# An antibody Fv against a Streptomyces PucR family regulator

The starting design was an antibody Fv directed at a PucR family transcriptional regulator from Streptomyces.

Target sequence: MSPIVPSLPPHLVQLGFDYVLAVEAGDDATVARLAPEVEQLPGLLPGIAELIVFPVTALSDDTDPCADSFVLDEVGVIYLMAIREWATHAPAAAAPGIARTVAHFVGQVLADAPTDVVRALQALRDERVARARSVVENVVALHR

Starting design: VH: QVQLQESGPGLVKPSETLSLTCTVSGFSIRSLELHWVRQAPGKGLEWLGVISHNGKTNYNTPFTSRLTISVDTSKNQFSLKLSSVTAADTAVYYCARIRARAFDHWGQGTLVTVSS VL: EIVLTQSPDFQSVTPKEKVTITCRASQSVYILLHWYQQKPDQSPKLLIKHNTVLASGIPSRFSGSGSGTDFTLTINSLEAEDAATYYCQQGHDNPVTFGQGTKLEIK

Backbone model:
Amino acid sequence: MSPIVPSLPPHLVQLGFDYVLAVEAGDDATVARLAPEVEQLPGLLPGIAELIVFPVTALSDDTDPCADSFVLDEVGVIYLMAIREWATHAPAAAAPGIARTVAHFVGQVLADAPTDVVRALQALRDERVARARSVVENVVALHR
Amino acid sequence: QVQLQESGPGLVKPSETLSLTCTVSGFSIRSLELHWVRQAPGKGLEWLGVISHNGKTNYNTPFTSRLTISVDTSKNQFSLKLSSVTAADTAVYYCARIRARAFDHWGQGTLVTVSS
Amino acid sequence: EIVLTQSPDFQSVTPKEKVTITCRASQSVYILLHWYQQKPDQSPKLLIKHNTVLASGIPSRFSGSGSGTDFTLTINSLEAEDAATYYCQQGHDNPVTFGQGTKLEIK
Repeated sequence: MSPIVPSLPPHLVQLGFDYVLAVEAGDDATVARLAPEVEQLPGLLPGIAELIVFPVTALSDDTDPCADSFVLDEVGVIYLMAIREWATHAPAAAAPGIARTVAHFVGQVLADAPTDVVRALQALRDERVARARSVVENVVALHR
Repeated sequence: QVQLQESGPGLVKPSETLSLTCTVSGFSIRSLELHWVRQAPGKGLEWLGVISHNGKTNYNTPFTSRLTISVDTSKNQFSLKLSSVTAADTAVYYCARIRARAFDHWGQGTLVTVSS
Repeated sequence: EIVLTQSPDFQSVTPKEKVTITCRASQSVYILLHWYQQKPDQSPKLLIKHNTVLASGIPSRFSGSGSGTDFTLTINSLEAEDAATYYCQQGHDNPVTFGQGTKLEIK
């Protein structure tokens, strides 16, 4: 049975991105502080990877996709499947390696230069947390 | 804007060949996979097959002996031929584009009725 | 081939209530499970891709959840315009397959 984190609440989106950021920045104290919760949630880092990769690779508004666009779609799917299998079957201590791999995707595919990876991750975190909060607010409004 | 438009005869006699065209506008077909899906009246969606920009096809198993999907890049068109049709082939036929394994654009569909 | 089984086949629901529709896959499809809405005489419309990602322009009252074989489409506070047939689709393996559909009517 494959674990899925299909809809992350805002605090888990924050947690997952903060962990990736801490690993990328070499902030060992923050990695150690967050690790216990991250390690208990093997679907968390795959879920963060999904929030980063699928919106980018599956652009429905692309009016002139090229062969590279469709190749990127398939590479993105394969990448996410590999991350999920890794997180599911590896020891919890693999979490930093998984986080580095997510950060490398951002650096190689999304960032303009390798030195922009932290900034790109921070921007993605803030946007994805805001989106997750919007979903929660809509549910609360419906139950009023 | 990406647009897909199916066209072809709405009535086909039993045992004959159903022939449809999907015309693509708003993007180059040199870089996409085009799928055909059909829906019998009042029934669900049934995937028929796919053609890639390089001409490779993959057909759903029940159709492998009767289905031909092709591409004409000079006309920005894909074609579907289904031979030896029966009343069971009466359906709305859609062409659709896939992105990351999901169908993000569908044609409006064309009804083909197989009847004497 | 991967069989997708939806439940229920049909549901009649009061406006403003919560609706859930399930899709069970005969083997894991990872997150490559997608949901479509089809209104009478219209083409299917992508609602949710990759299990949980809303397609462009889709209201936030729609959500997807689930795991490798068991998936749920949820409509929070149903609107009259949501009367339609809903289909799940897997993109994990060829042949591409669809669930049999769930027809949703408004009381």

Every structure and outcome here was computed, and none rests on a binding measurement. Binder residues carry H: or L: for the heavy or light chain and are numbered sequentially along each; target residues have no prefix.

The Fv lay across a largely helical surface. H:Arg99 and H:Arg101 in CDR-H3 formed salt bridges with Asp73 and Glu74, respectively, while H:Ser31 sat against Cys66, Ala67 and Phe70. The light chain covered a hydrophobic stretch, with L:His50 on Phe54, L:Leu32 on Val77 and L:Tyr30 against Leu80 and Met81.

## L:Ile31 to Phe

Our model suggested that L:Ile31 to Phe enhanced recognition of the target. In CDR-L1, isoleucine had touched Ile4, Glu50 and Phe54. The ring kept Phe54 and reached Val77 and Leu80, probably a better match for this nonpolar helical surface. Neighbouring L:Tyr30 left Leu80 and gained a hydrogen bond to Glu85. This variant became the parent.

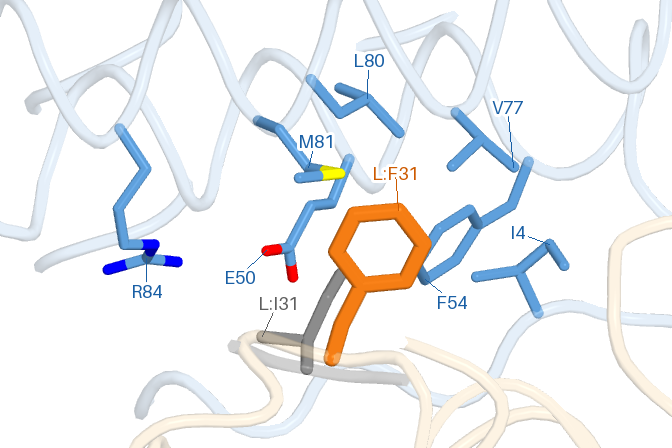
L:Ile31 to Phe, with the old side chain gray, the new one orange, and target residues including Phe54, Val77 and Leu80 blue. Dashes in these pictures mark polar contacts in a single prediction; some don't hold up in repeat predictions, and the text doesn't count them.

## L:Phe31 to Leu

The predicted effect of L:Phe31 to Leu on binding was negative. Leucine retained Phe54 and Leu80 and touched Glu50, but lost Val77. Hydrophobicity alone was apparently insufficient without the breadth of the ring, and phenylalanine stayed.

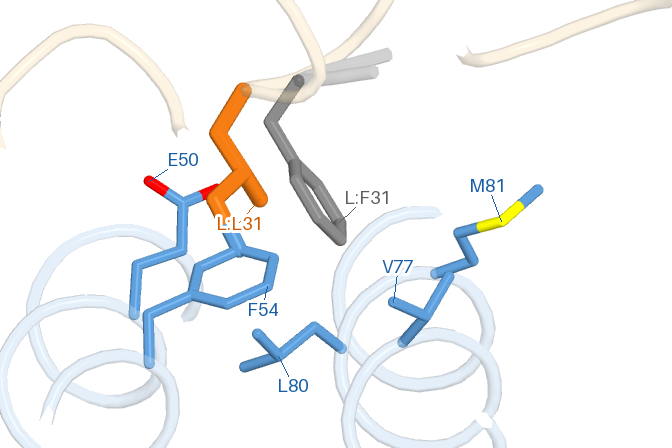
L:Phe31 to Leu among Glu50, Phe54, Val77 and Leu80.

## L:Asn51 to Tyr

In terms of modelled binding, L:Asn51 to Tyr made the Fv superior to the parent. This CDR-L2 asparagine had made no lasting contact with the target. Tyrosine lay against Glu50 and Phe54 and hydrogen-bonded to Glu50, presumably because its length brought a donor within reach of the carboxylate. The substitution was carried forward.

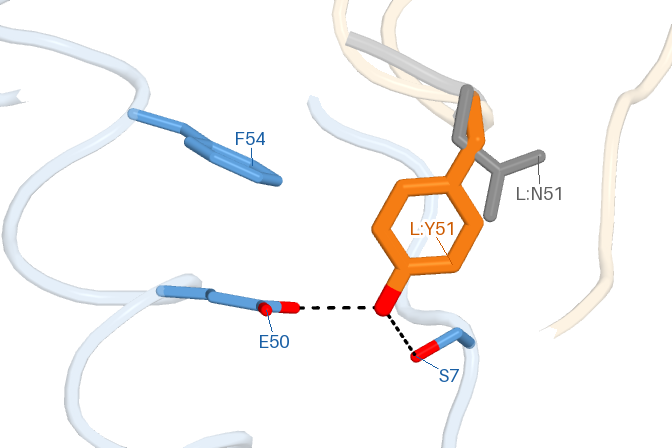
L:Asn51 to Tyr with Ser7, Glu50 and Phe54.

## L:Lys49 to Leu

Compared with the parent, L:Lys49 to Leu was computed to be about equivalent. The framework lysine had touched Ala58 and donated a hydrogen bond to the Leu59 backbone; leucine kept only the Ala58 contact. That bond seemed to contribute little net benefit. The parent was retained.

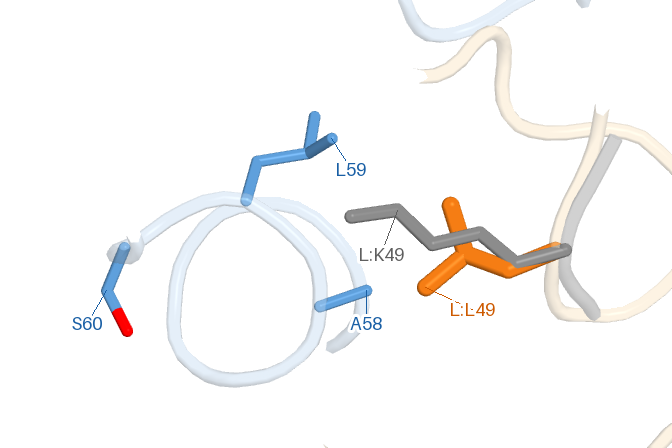
L:Lys49 to Leu beside Ala58, Leu59 and Ser60.

## L:Ser56 to Asn

Predicted binding strength for the L:Ser56 to Asn variant seemed level with the parent's. A backbone hydrogen bond from this CDR-L2 position to Ser2 gave way to a glancing contact. An interaction so near the target's N terminus may have been worth little, and the substitution was not kept.

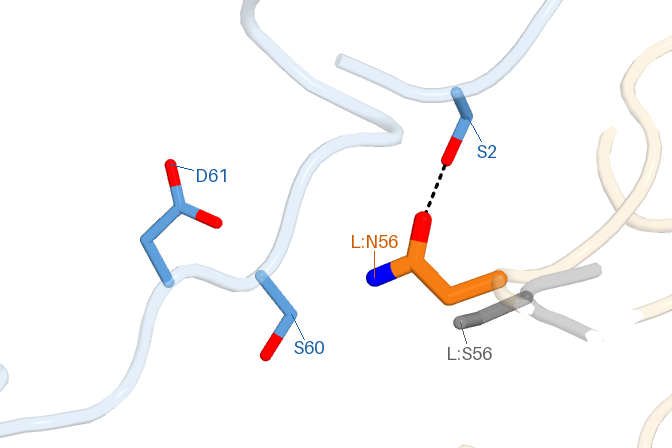
L:Ser56 to Asn with Ser2, Ser60 and Asp61.

## H:Arg99 to Phe

The model indicated that H:Arg99 to Phe severely hindered recognition. Arginine had both rested against Phe70 and formed a salt bridge with Asp73. Phenylalanine touched both residues but offered no charge, probably leaving the aspartate partly covered without its partner. Arginine was retained.

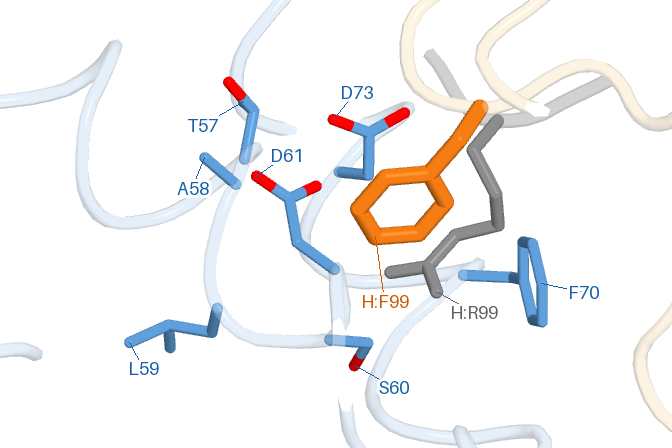
H:Arg99 to Phe with Phe70, Asp73 and the stretch from Thr57 to Asp61.

## L:Thr52 to Tyr

The computed effect of L:Thr52 to Tyr on binding was positive. In CDR-L2, threonine had only grazed Val5, Ser7 and Phe54. Tyrosine settled against Ile4, Pro6 and Ser7 of the N-terminal loop and the helical residues Leu51 and Phe54.

Filling this space apparently outweighed the packing lost between L:Lys49 and Ala58, L:Tyr51 and Phe54, and L:Asn76 and Leu142. The variant became the parent.

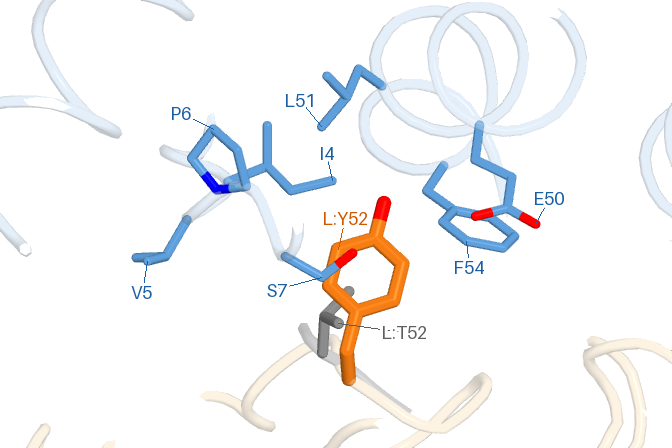
L:Thr52 to Tyr among Ile4, Pro6, Ser7, Leu51 and Phe54.

## L:Leu32 to Pro

For binding the target, L:Leu32 to Pro was expected to make the Fv far inferior to the parent. Proline lost leucine's contact with Val77 and found no stable replacement, while L:Tyr30 lost Met81. Besides removing nonpolar contact, proline may have strained the CDR-L1 backbone, although this variant could not separate the two effects. Leucine stayed.

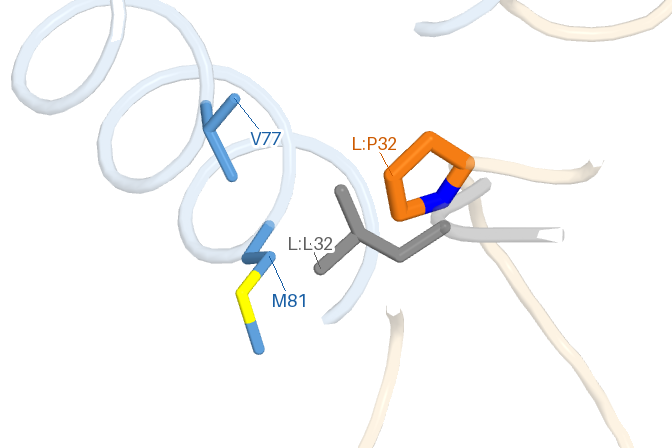
L:Leu32 to Pro beside Val77 and Met81.

## L:Tyr52 to Arg

Set against the parent, L:Tyr52 to Arg came out far worse in the prediction. Arginine formed a salt bridge with Glu50 and hydrogen bonds to Ser7 and the Val5 backbone, but gave up Ile4, Pro6 and Leu51. A hydrogen bond that H:Arg99 made to the Leu59 backbone in the parent also disappeared. The new polar bonds probably could not repay the lost packing and the cost of desolvating a charge, and tyrosine was kept.

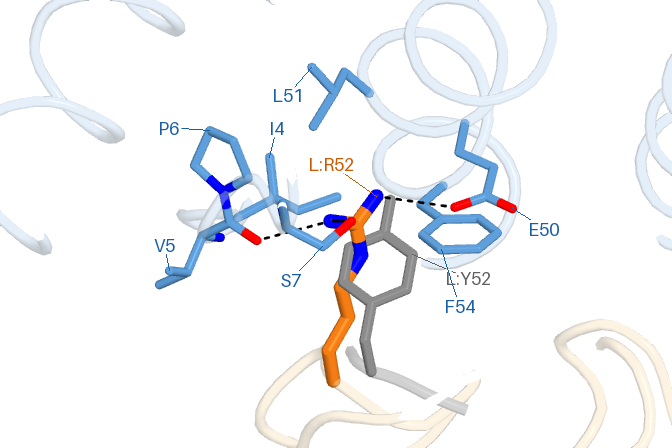
L:Tyr52 to Arg with Val5, Ser7, Glu50 and Phe54.

## L:Phe31 to Ala

Modelled binding strength for the L:Phe31 to Ala variant appeared far lower than for the parent. The ring had by now spanned Phe54, Val77, Leu80 and Met81, whereas alanine reached only Phe54. The bond from H:Arg99 to Leu59 was again lost. Together with isoleucine and leucine, alanine suggested that this patch needed a broad side chain. The parent stood.

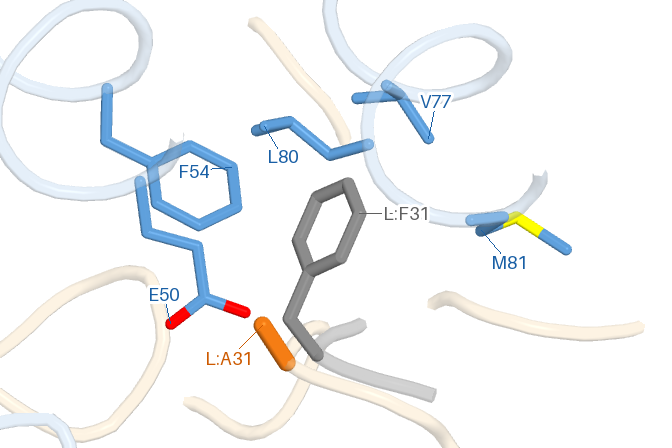
L:Phe31 to Ala among Phe54, Val77, Leu80 and Met81.

## H:Ser31 to Tyr

Our model suggested that H:Ser31 to Tyr left recognition essentially unaffected. Both side chains at this CDR-H1 position touched Ala67 and Phe70. Tyrosine added Cys66 but lost serine's hydrogen bond to the Ala67 backbone, changes that may have cancelled. Serine remained.

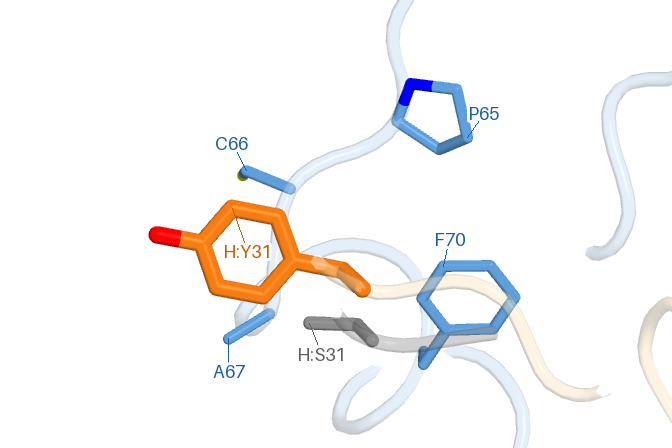
H:Ser31 to Tyr beside Pro65, Cys66, Ala67 and Phe70.

## L:His50 to Ile

The predicted effect of L:His50 to Ile on binding was strongly negative. Both residues met Phe54 from CDR-L2, so the direct contacts did not explain the result. Elsewhere, L:Tyr51 lost its packing against Glu50, and H:Ser31 and H:Arg99 lost their hydrogen bonds to the target backbone. Replacing a flat ring with a branched side chain may have shifted the seating of the Fv. Histidine was retained.

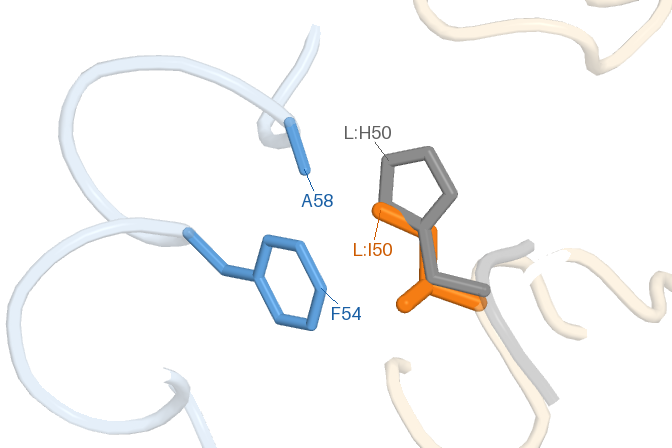
L:His50 to Ile with Phe54 and Ala58.

## L:Tyr51 to Lys

In terms of computed binding, L:Tyr51 to Lys made the Fv inferior to the parent. A salt bridge to Glu50 replaced tyrosine's hydrogen bond and packing, but it brought the lysine close to Arg84, and L:Tyr52 lost Ile4. Repulsion from the arginine plausibly offset the attraction to the glutamate. The substitution was set aside.

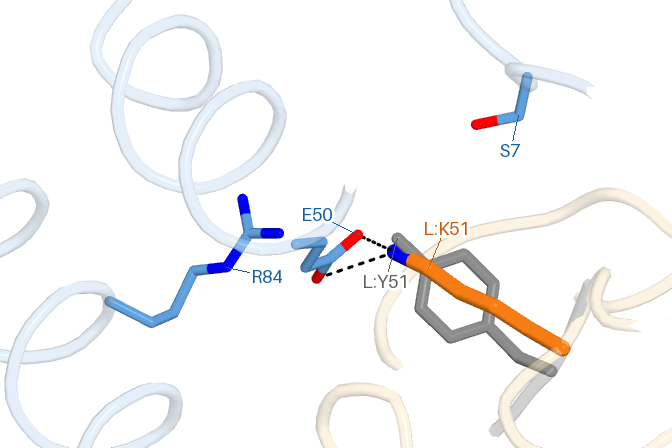
L:Tyr51 to Lys with Ser7, Glu50 and Arg84.

## L:Tyr51 to Leu

With the parent as reference, L:Tyr51 to Leu was predicted to be far worse. Leucine could not hydrogen-bond to Glu50 and made no persistent target contact. L:Tyr52 took up a bond to Glu50, and L:Val53 and L:Leu54 met Ile4 and Val5, but H:Ser31 and H:Arg99 lost their bonds to the target backbone. Alongside asparagine and lysine, this implied a need for both reach and an uncharged donor. Tyrosine stayed.

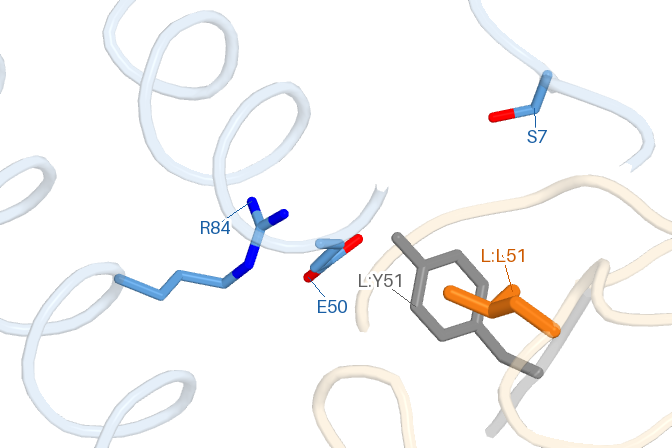
L:Tyr51 to Leu shown with Ser7, Glu50 and Arg84.

## L:Tyr52 to Ala

Expected binding strength for the L:Tyr52 to Ala variant was lower than for the parent. Alanine surrendered the ring's contacts with loop and helix and merely brushed Val5, while H:Ser31 lost its bond to Ala67.

L:Lys49 regained Ala58, L:Tyr51 regained Phe54, and the L:Leu54 backbone bonded to Ser2. These gains, and the absence of a charge to bury, might explain why alanine cost less than arginine. The parent was unchanged.

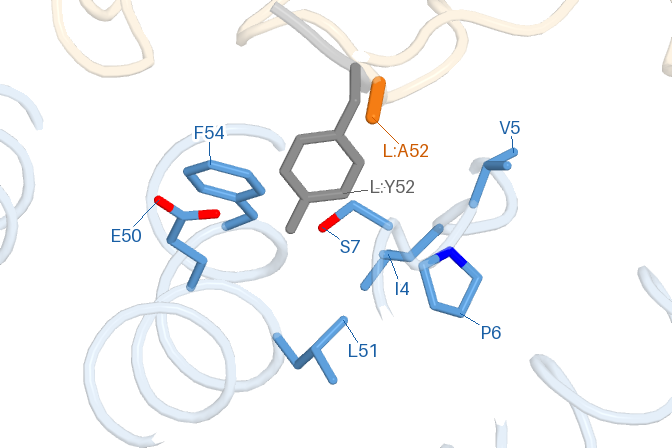
L:Tyr52 to Ala among Ile4, Val5, Pro6, Leu51 and Phe54.

## The resulting design

The best design of the series combined L:Ile31 to Phe, L:Asn51 to Tyr and L:Thr52 to Tyr. It was predicted to bind far better than the starting design, and its interface was modelled with confidence.

Final design: VH: QVQLQESGPGLVKPSETLSLTCTVSGFSIRSLELHWVRQAPGKGLEWLGVISHNGKTNYNTPFTSRLTISVDTSKNQFSLKLSSVTAADTAVYYCARIRARAFDHWGQGTLVTVSS VL: EIVLTQSPDFQSVTPKEKVTITCRASQSVYFLLHWYQQKPDQSPKLLIKHYYVLASGIPSRFSGSGSGTDFTLTINSLEAEDAATYYCQQGHDNPVTFGQGTKLEIK

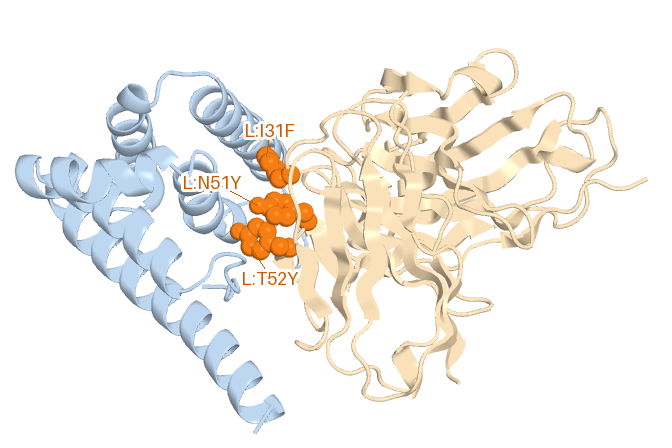
The whole final complex, with the target pale blue, the binder pale orange and the side chains that differ from the start as orange spheres.

## What the target asked of a binder

The predictions favored broad aromatic side chains over the target's nonpolar surface: L:Phe31 across Phe54, Val77, Leu80 and Met81, and L:Tyr52 between the N-terminal loop and Leu51 and Phe54. They also favored keeping L:His50 against Phe54 and L:Leu32 against Val77.

The acidic residues called for different partners. Asp73 was well served by the positive charge of H:Arg99, whereas Glu50, with Arg84 nearby, was better matched by the long, neutral donor L:Tyr51. The salt bridge from H:Arg101 to Glu74 persisted, but its worth was not tested. L:Lys49, L:Ser56 and H:Ser31 each tolerated the one substitution tried, without benefit.

The predictions argued against smaller or aliphatic replacements for the key rings, proline in place of L:Leu32, loss of the charge at H:Arg99, and positive charges in place of L:Tyr51 or L:Tyr52, even where these formed a new salt bridge.